# Editing a nanobody against an archaeal SRP19

A phenylalanine in a surface loop is the landmark of this site, which also takes in a second loop and a lysine-rich helix. The target is the signal recognition particle 19 kDa protein (SRP19) of a Candidatus Bathyarchaeota archaeon, and the binder is a nanobody.

Target sequence: MRSLCKVFTVKLPGKAIVWLVYLDANLPRRLGRKVPKSLAIEAPTLSELTEACKRLKLEFQLREDARYPRIWWGRRGYIIVDKFASKSKLLKTLALEIRRLRNEKAEYGRR

Starting nanobody: EVQLVESGGGVVQPGGSLRLSCVASRIISKDSLNAWYRQTPGNQRDWLATIMPGLPDDYADSVKGRFTVSRDNAKNTVYLQMNSLRPEDTALYYCRDFSNNYWGQGTLVTVSS

Backbone model:
Amino acid sequence: MRSLCKVFTVKLPGKAIVWLVYLDANLPRRLGRKVPKSLAIEAPTLSELTEACKRLKLEFQLREDARYPRIWWGRRGYIIVDKFASKSKLLKTLALEIRRLRNEKAEYGRR
Amino acid sequence: EVQLVESGGGVVQPGGSLRLSCVASRIISKDSLNAWYRQTPGNQRDWLATIMPGLPDDYADSVKGRFTVSRDNAKNTVYLQMNSLRPEDTALYYCRDFSNNYWGQGTLVTVSS
């Protein structure tokens, strides 16, 4: 008997799943962006997302190779993080931290 | 060493109020996240409320309108004001300060008639 694979639409209790595409300024909301474009990140990377988590002292699990279903050719990966806010504000917090990270790198690069 | 201490828990009737306090042994950064959680036996800690630097404070749907989170940086203390308490609010309550990545030991709230 072959076991049927269930569709993974169920939210993990106490956790939030954060796809990299959720933060991508170059995507419209219909293709996966879940923060306002004004807060979103141009060409975000998983390295930046995980660095933001470390700076915020968040425990996380990384899934590097997963493809977001709507945009299989796009940016890959997601994290699983303990919930610390509503999904919307959690995503905004991560986006803001990536912006801080980028601003610090730009200042360092102008030495 | 003890990093965070919750207090203010106790027994209260439904509809009552309690104010929980969380005192940090180190200075709480005004730029850090501070959050409250609760836990019942056999379950994961449930997120309740967070002080969000740069964004409005945030609340889980189950407590929105009844609970208010606040911070007094001069006293190095985070508060959770709990109003209109219900029996399902009975739990062990924890605070977390993200600048120091510490959890408190918890304070028990019991809501029963």

All structures and outcomes here are unverified predictions, computed rather than measured. Numbering is sequential along each chain and follows no antibody scheme.

At the start, the nanobody's L33, W47 and F98 gather around that phenylalanine, target F84. CDR2 lies against target S86 and the helix bearing K89, while CDR3 reaches target K57 and L58. Every edit is made to the nanobody and compared with the reference, the best design so far.

## N101→Y

Problem: Is the N101→Y design predicted to be the better binder?

Solution: Yes, it is predicted to be better. In CDR3, asparagine rests against target K57 alone, whereas tyrosine also reaches E59. Its ring probably offers a broader surface to these long side chains. This design becomes the reference.

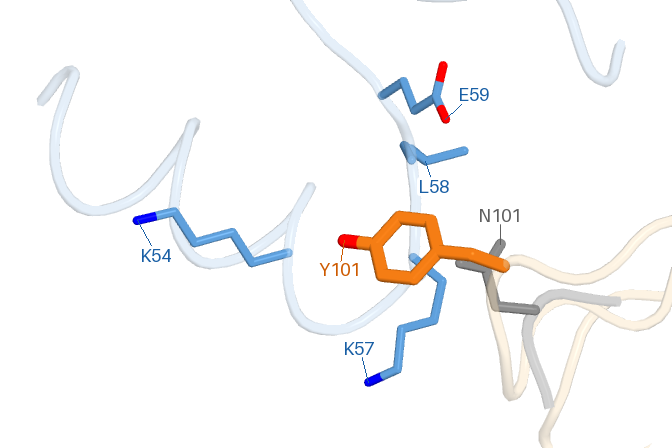
N101→Y beside target K54, K57, L58 and E59, with the old side chain gray, the new one orange and target residues blue. Here and below, any dashes link polar atoms that lie close in one sampled model; the discussion ignores those that don't recur across predictions.

## Y101→F

Problem: Does Y101→F outperform the reference at binding?

Solution: No, it is predicted to underperform. Phenylalanine keeps the contact with target K57 but loses E59. The edit removes only the hydroxyl, so that polar tip seems to help the ring settle against this charged loop. Y101 stays.

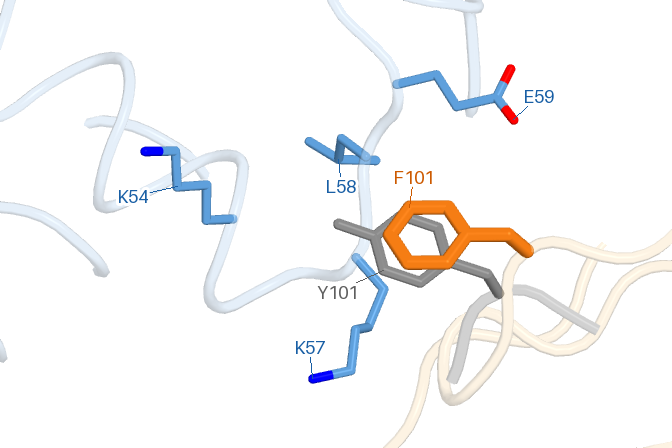
Y101→F with target K54, K57, L58 and E59.

## F98→L

Problem: Does F98→L make the association less stable?

Solution: Yes, the modelled association is much less stable. Leucine at this CDR3 position still touches target L58 and F84, but the nanobody's D57 loses its backbone hydrogen bond to target K89, and Y101 loses target E59. The smaller side chain may fill this hydrophobic patch poorly and unsettle the wider interface. F98 stays.

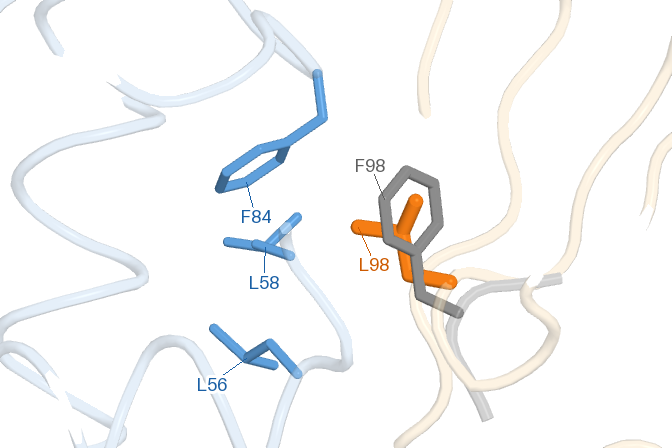
F98→L with target L56, L58 and F84.

## L55→T

Problem: Would L55→T strengthen the nanobody's grip?

Solution: No, predicted binding stays roughly where it is. In the reference, this CDR2 leucine only grazes target K89 and T93, and threonine makes no lasting contact. The nanobody also loses M52's packing on target A85, along with D57's backbone hydrogen bond and D58's salt bridge to target K89. These losses cost surprisingly little, but the edit is not kept.

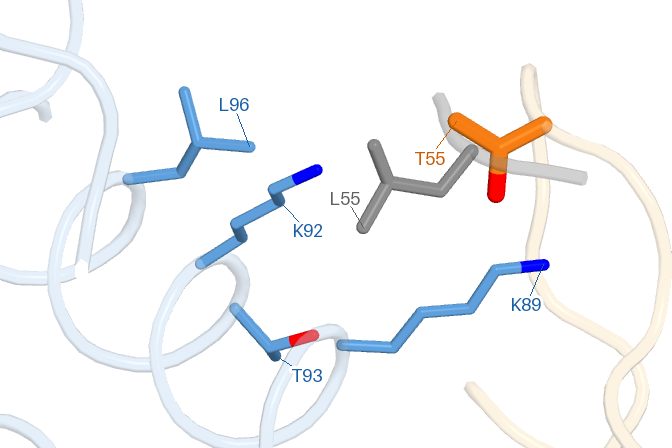
L55→T with target K89, K92, T93 and L96.

## S99→V

Problem: Is the S99→V design expected to bind better?

Solution: No, it is expected to bind far worse. Both side chains merely brush target K57, so the contacts do not explain the drop. Serine may support a CDR3 shape that other residues disturb. S99 stays.

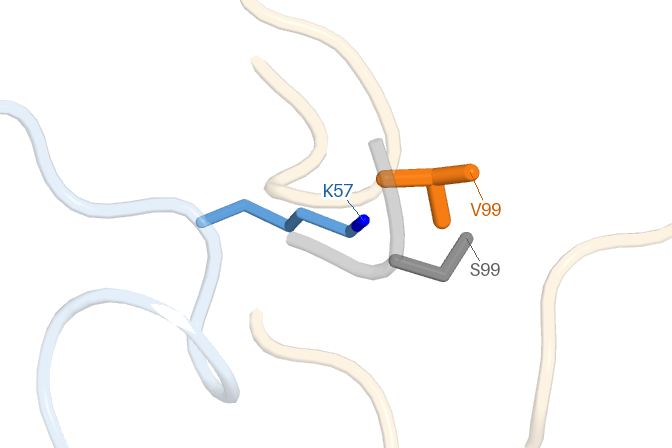
S99→V with target K57.

## F98→W

Problem: Does F98→W bind more strongly than the reference?

Solution: No, its predicted binding falls far short. Phenylalanine nestles against target L58 and F84, but with tryptophan the complex cannot be placed reliably, so its contacts are unknown. Since leucine also fails, the patch probably needs a close match in size and shape. F98 stays.

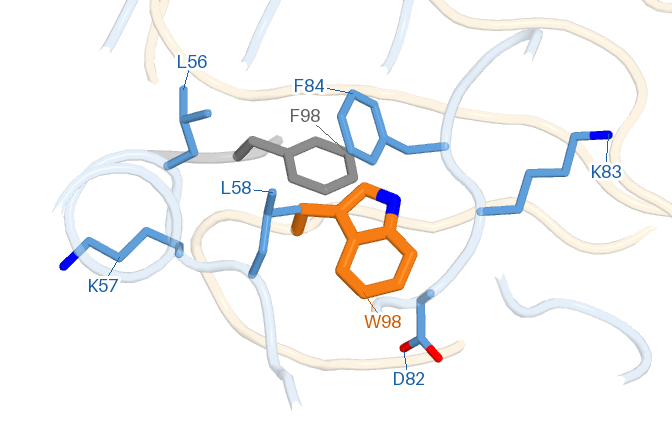
F98→W with target L56, K57, L58, D82, K83 and F84.

## D58→E

Problem: Does D58→E destabilize the complex?

Solution: Yes, the complex is predicted to be far less stable. This CDR2 aspartate hydrogen-bonds to the backbone and side chain of target S86 and forms a salt bridge with K89. The glutamate design yields no trustworthy binding arrangement. The charge is unchanged, so the extra methylene probably pushes the carboxylate out of position. D58 stays.

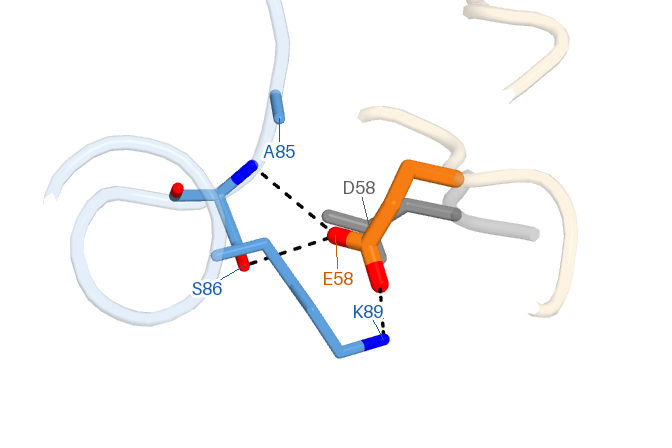
D58→E with target A85, S86 and K89.

## N34→L

Problem: Would N34→L tighten the hold on the target?

Solution: No, it weakens the predicted hold. Neither residue at this CDR1 position makes lasting contact with the target. Any effect is presumably indirect, perhaps through the placement of neighbouring L33. N34 stays.

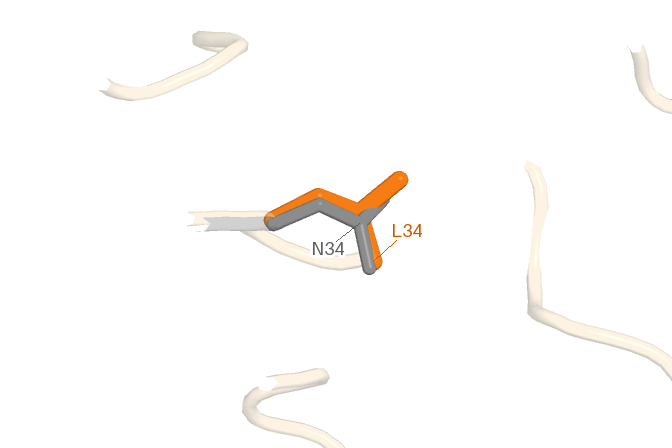
N34→L, with no target residue close enough to draw.

## N100→T

Problem: Is the N100→T design predicted to be the stronger binder?

Solution: Yes, it is predicted to be stronger. Both residues only skim target K57, but the nanobody's L33 gains packing against target T93. The CDR3 edit may therefore act by adjusting how the nanobody sits. This design becomes the reference, carrying T100 and Y101.

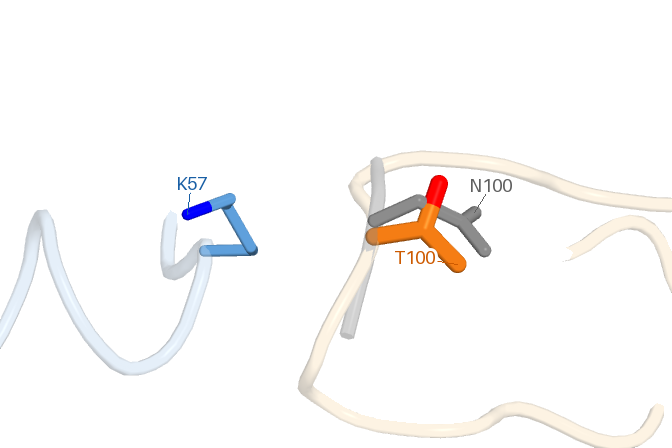
N100→T with target K57.

## Y101→A

Problem: Does Y101→A outdo the reference at binding?

Solution: No, it is predicted to do far worse. Tyrosine now lies against target K57 and L58, while alanine reaches only K57. The nanobody's L33 also loses target T93. A methyl group seems too small to replace the ring, and Y101 stays.

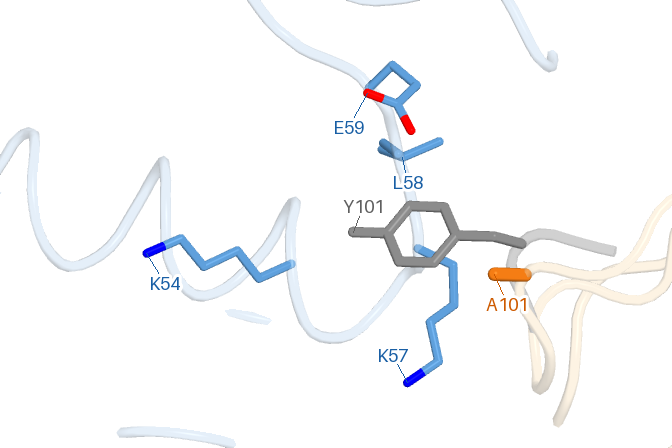
Y101→A with target K54, K57, L58 and E59.

## Y101→S

Problem: Does Y101→S leave the association less stable?

Solution: Yes, its computed stability drops sharply. Serine loses target L58 and hardly meets K57, and the nanobody's L33 again leaves target T93. A hydroxyl apparently does little here without the ring that carries it outward. Y101 stays.

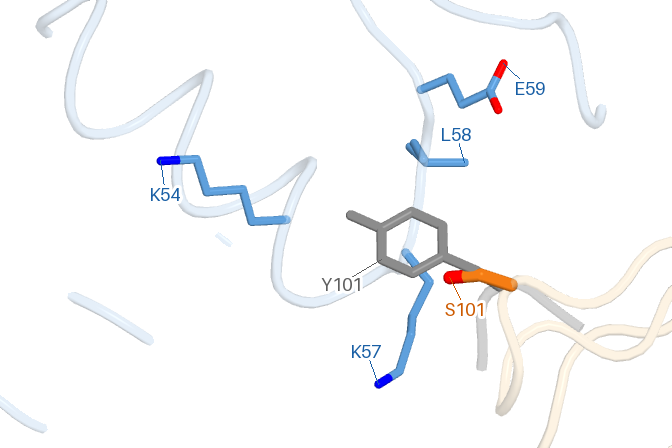
Y101→S with target K54, K57, L58 and E59.

## T100→S

Problem: Would T100→S firm up the grip?

Solution: No, the modelled grip is about the same. Serine, like threonine, only brushes target K57. Threonine's methyl group thus looks dispensable, and either short, hydroxyl-bearing residue seems to suit the position. The reference keeps T100.

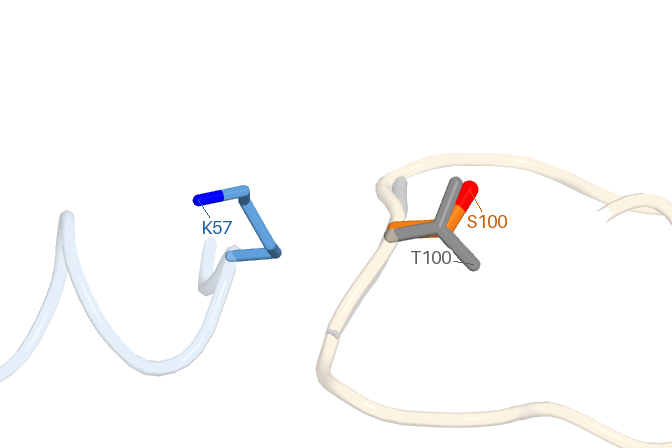
T100→S with target K57.

## S99→D

Problem: Is the S99→D design the better binder in the prediction?

Solution: No, it is predicted to be worse. An acid might be expected to pair with target K57, but aspartate stays as marginal a contact as serine. Together with the valine result, this suggests that the loop prefers serine's small size, though the contacts cannot confirm it. S99 stays.

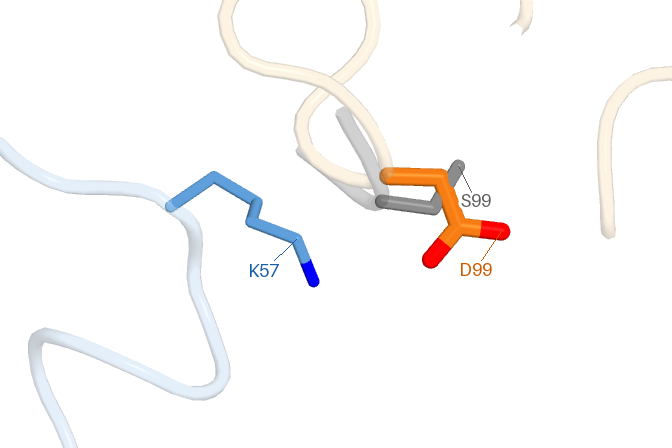
S99→D with target K57.

## Y101→N

Problem: Does Y101→N surpass the reference at binding?

Solution: No, it is predicted to lag far behind. The restored asparagine hydrogen-bonds to target E59 but gives up the packing on K57 and L58. The nanobody's R96 trades its hydrogen bond to the target K57 backbone for a salt bridge with target D82. Its L55 gains target L96, while its L33 loses target T93. The new contacts apparently cannot replace the ring's packing, so Y101 stays.

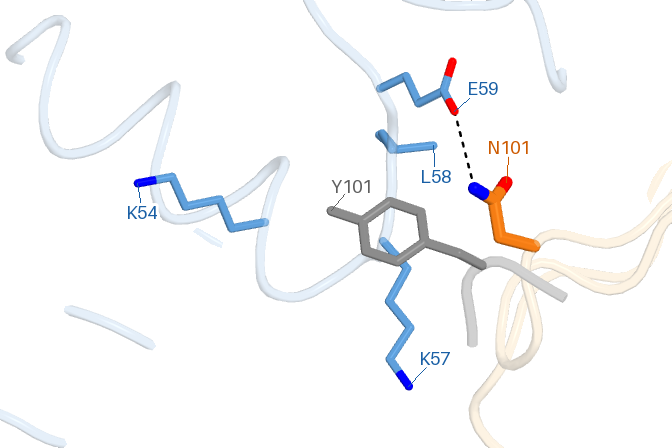
Y101→N with target K54, K57, L58 and E59.

## P56→G

Problem: Does P56→G make the complex less stable?

Solution: No, the predicted complex becomes more stable. Glycine gives up proline's packing on target K89 but keeps the backbone hydrogen bond to it. Neighbouring L55 gains its own backbone hydrogen bond to K89 and packs on target L96. A more flexible CDR2 may fit the helix better, outweighing the loss of the nanobody's D58 salt bridge to K89 and its L33 contact with target T93. This design becomes the reference.

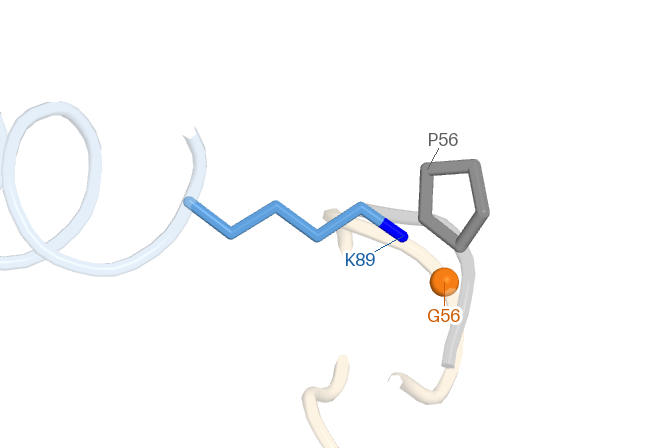
P56→G with target K89.

## S32→G

Problem: Would S32→G strengthen the hold on the target?

Solution: No, predicted binding is essentially unchanged. Neither serine nor glycine at this CDR1 position keeps in touch with the target, consistent with a side chain that contributes little. The reference keeps S32.

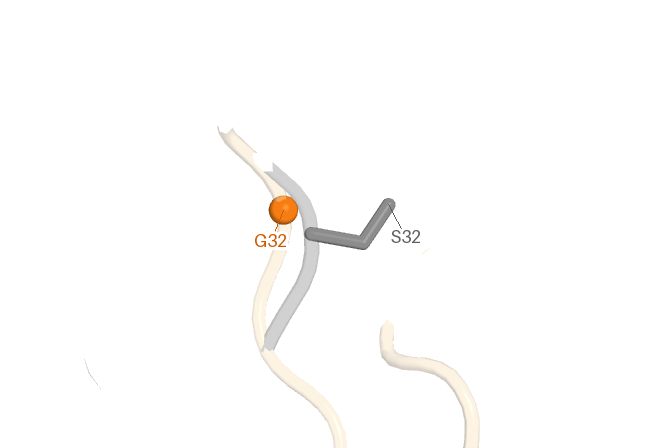
S32→G, with no target residue near enough to draw.

## The resulting design

The best design combines N101→Y, N100→T and P56→G. It is predicted to bind far better than the starting nanobody, and its interface is modelled with confidence.

Final nanobody: EVQLVESGGGVVQPGGSLRLSCVASRIISKDSLNAWYRQTPGNQRDWLATIMPGLGDDYADSVKGRFTVSRDNAKNTVYLQMNSLRPEDTALYYCRDFSTYYWGQGTLVTVSS

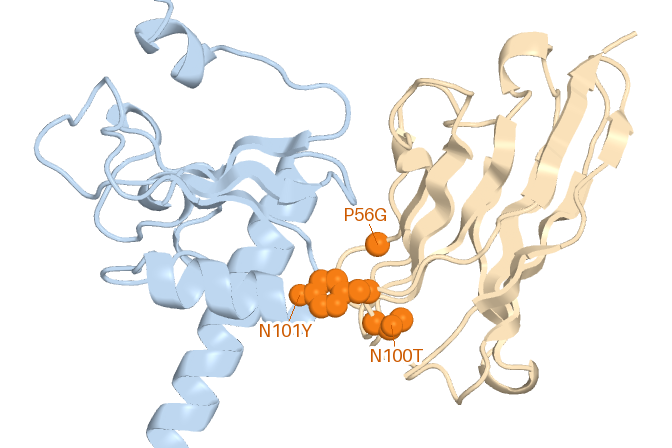
The whole final complex, with the target pale blue, the binder pale orange and side chains that differ from the start as orange spheres.

## What this target wants from a binder

The predictions favor a close hydrophobic fit around target F84, supplied by the nanobody's L33, W47 and F98. Position 98 prefers phenylalanine to both leucine and tryptophan. The nanobody's Y37, W47 and T50 hydrogen-bond to the backbone of target K83 or F84, its M52 packs on target A85 and K89, and its R96 bonds to the target K57 backbone. Of all these, only F98 is tested by an edit.

Against target K57, L58 and E59, the predictions favor tyrosine at nanobody position 101, with both ring and hydroxyl. Beside it, they favor threonine or serine at 100 and serine at 99.

In CDR2, they favor the short aspartate at 58, whose hydrogen bonds to target S86 persist even when its salt bridge is lost. They also favor glycine at 56, with the backbone of nanobody residues 55 to 57 bonding to target K89.

The edits predicted to harm binding, and so to avoid, are resizing F98, lengthening D58, trimming Y101, placing valine or aspartate at 99, and placing leucine at 34.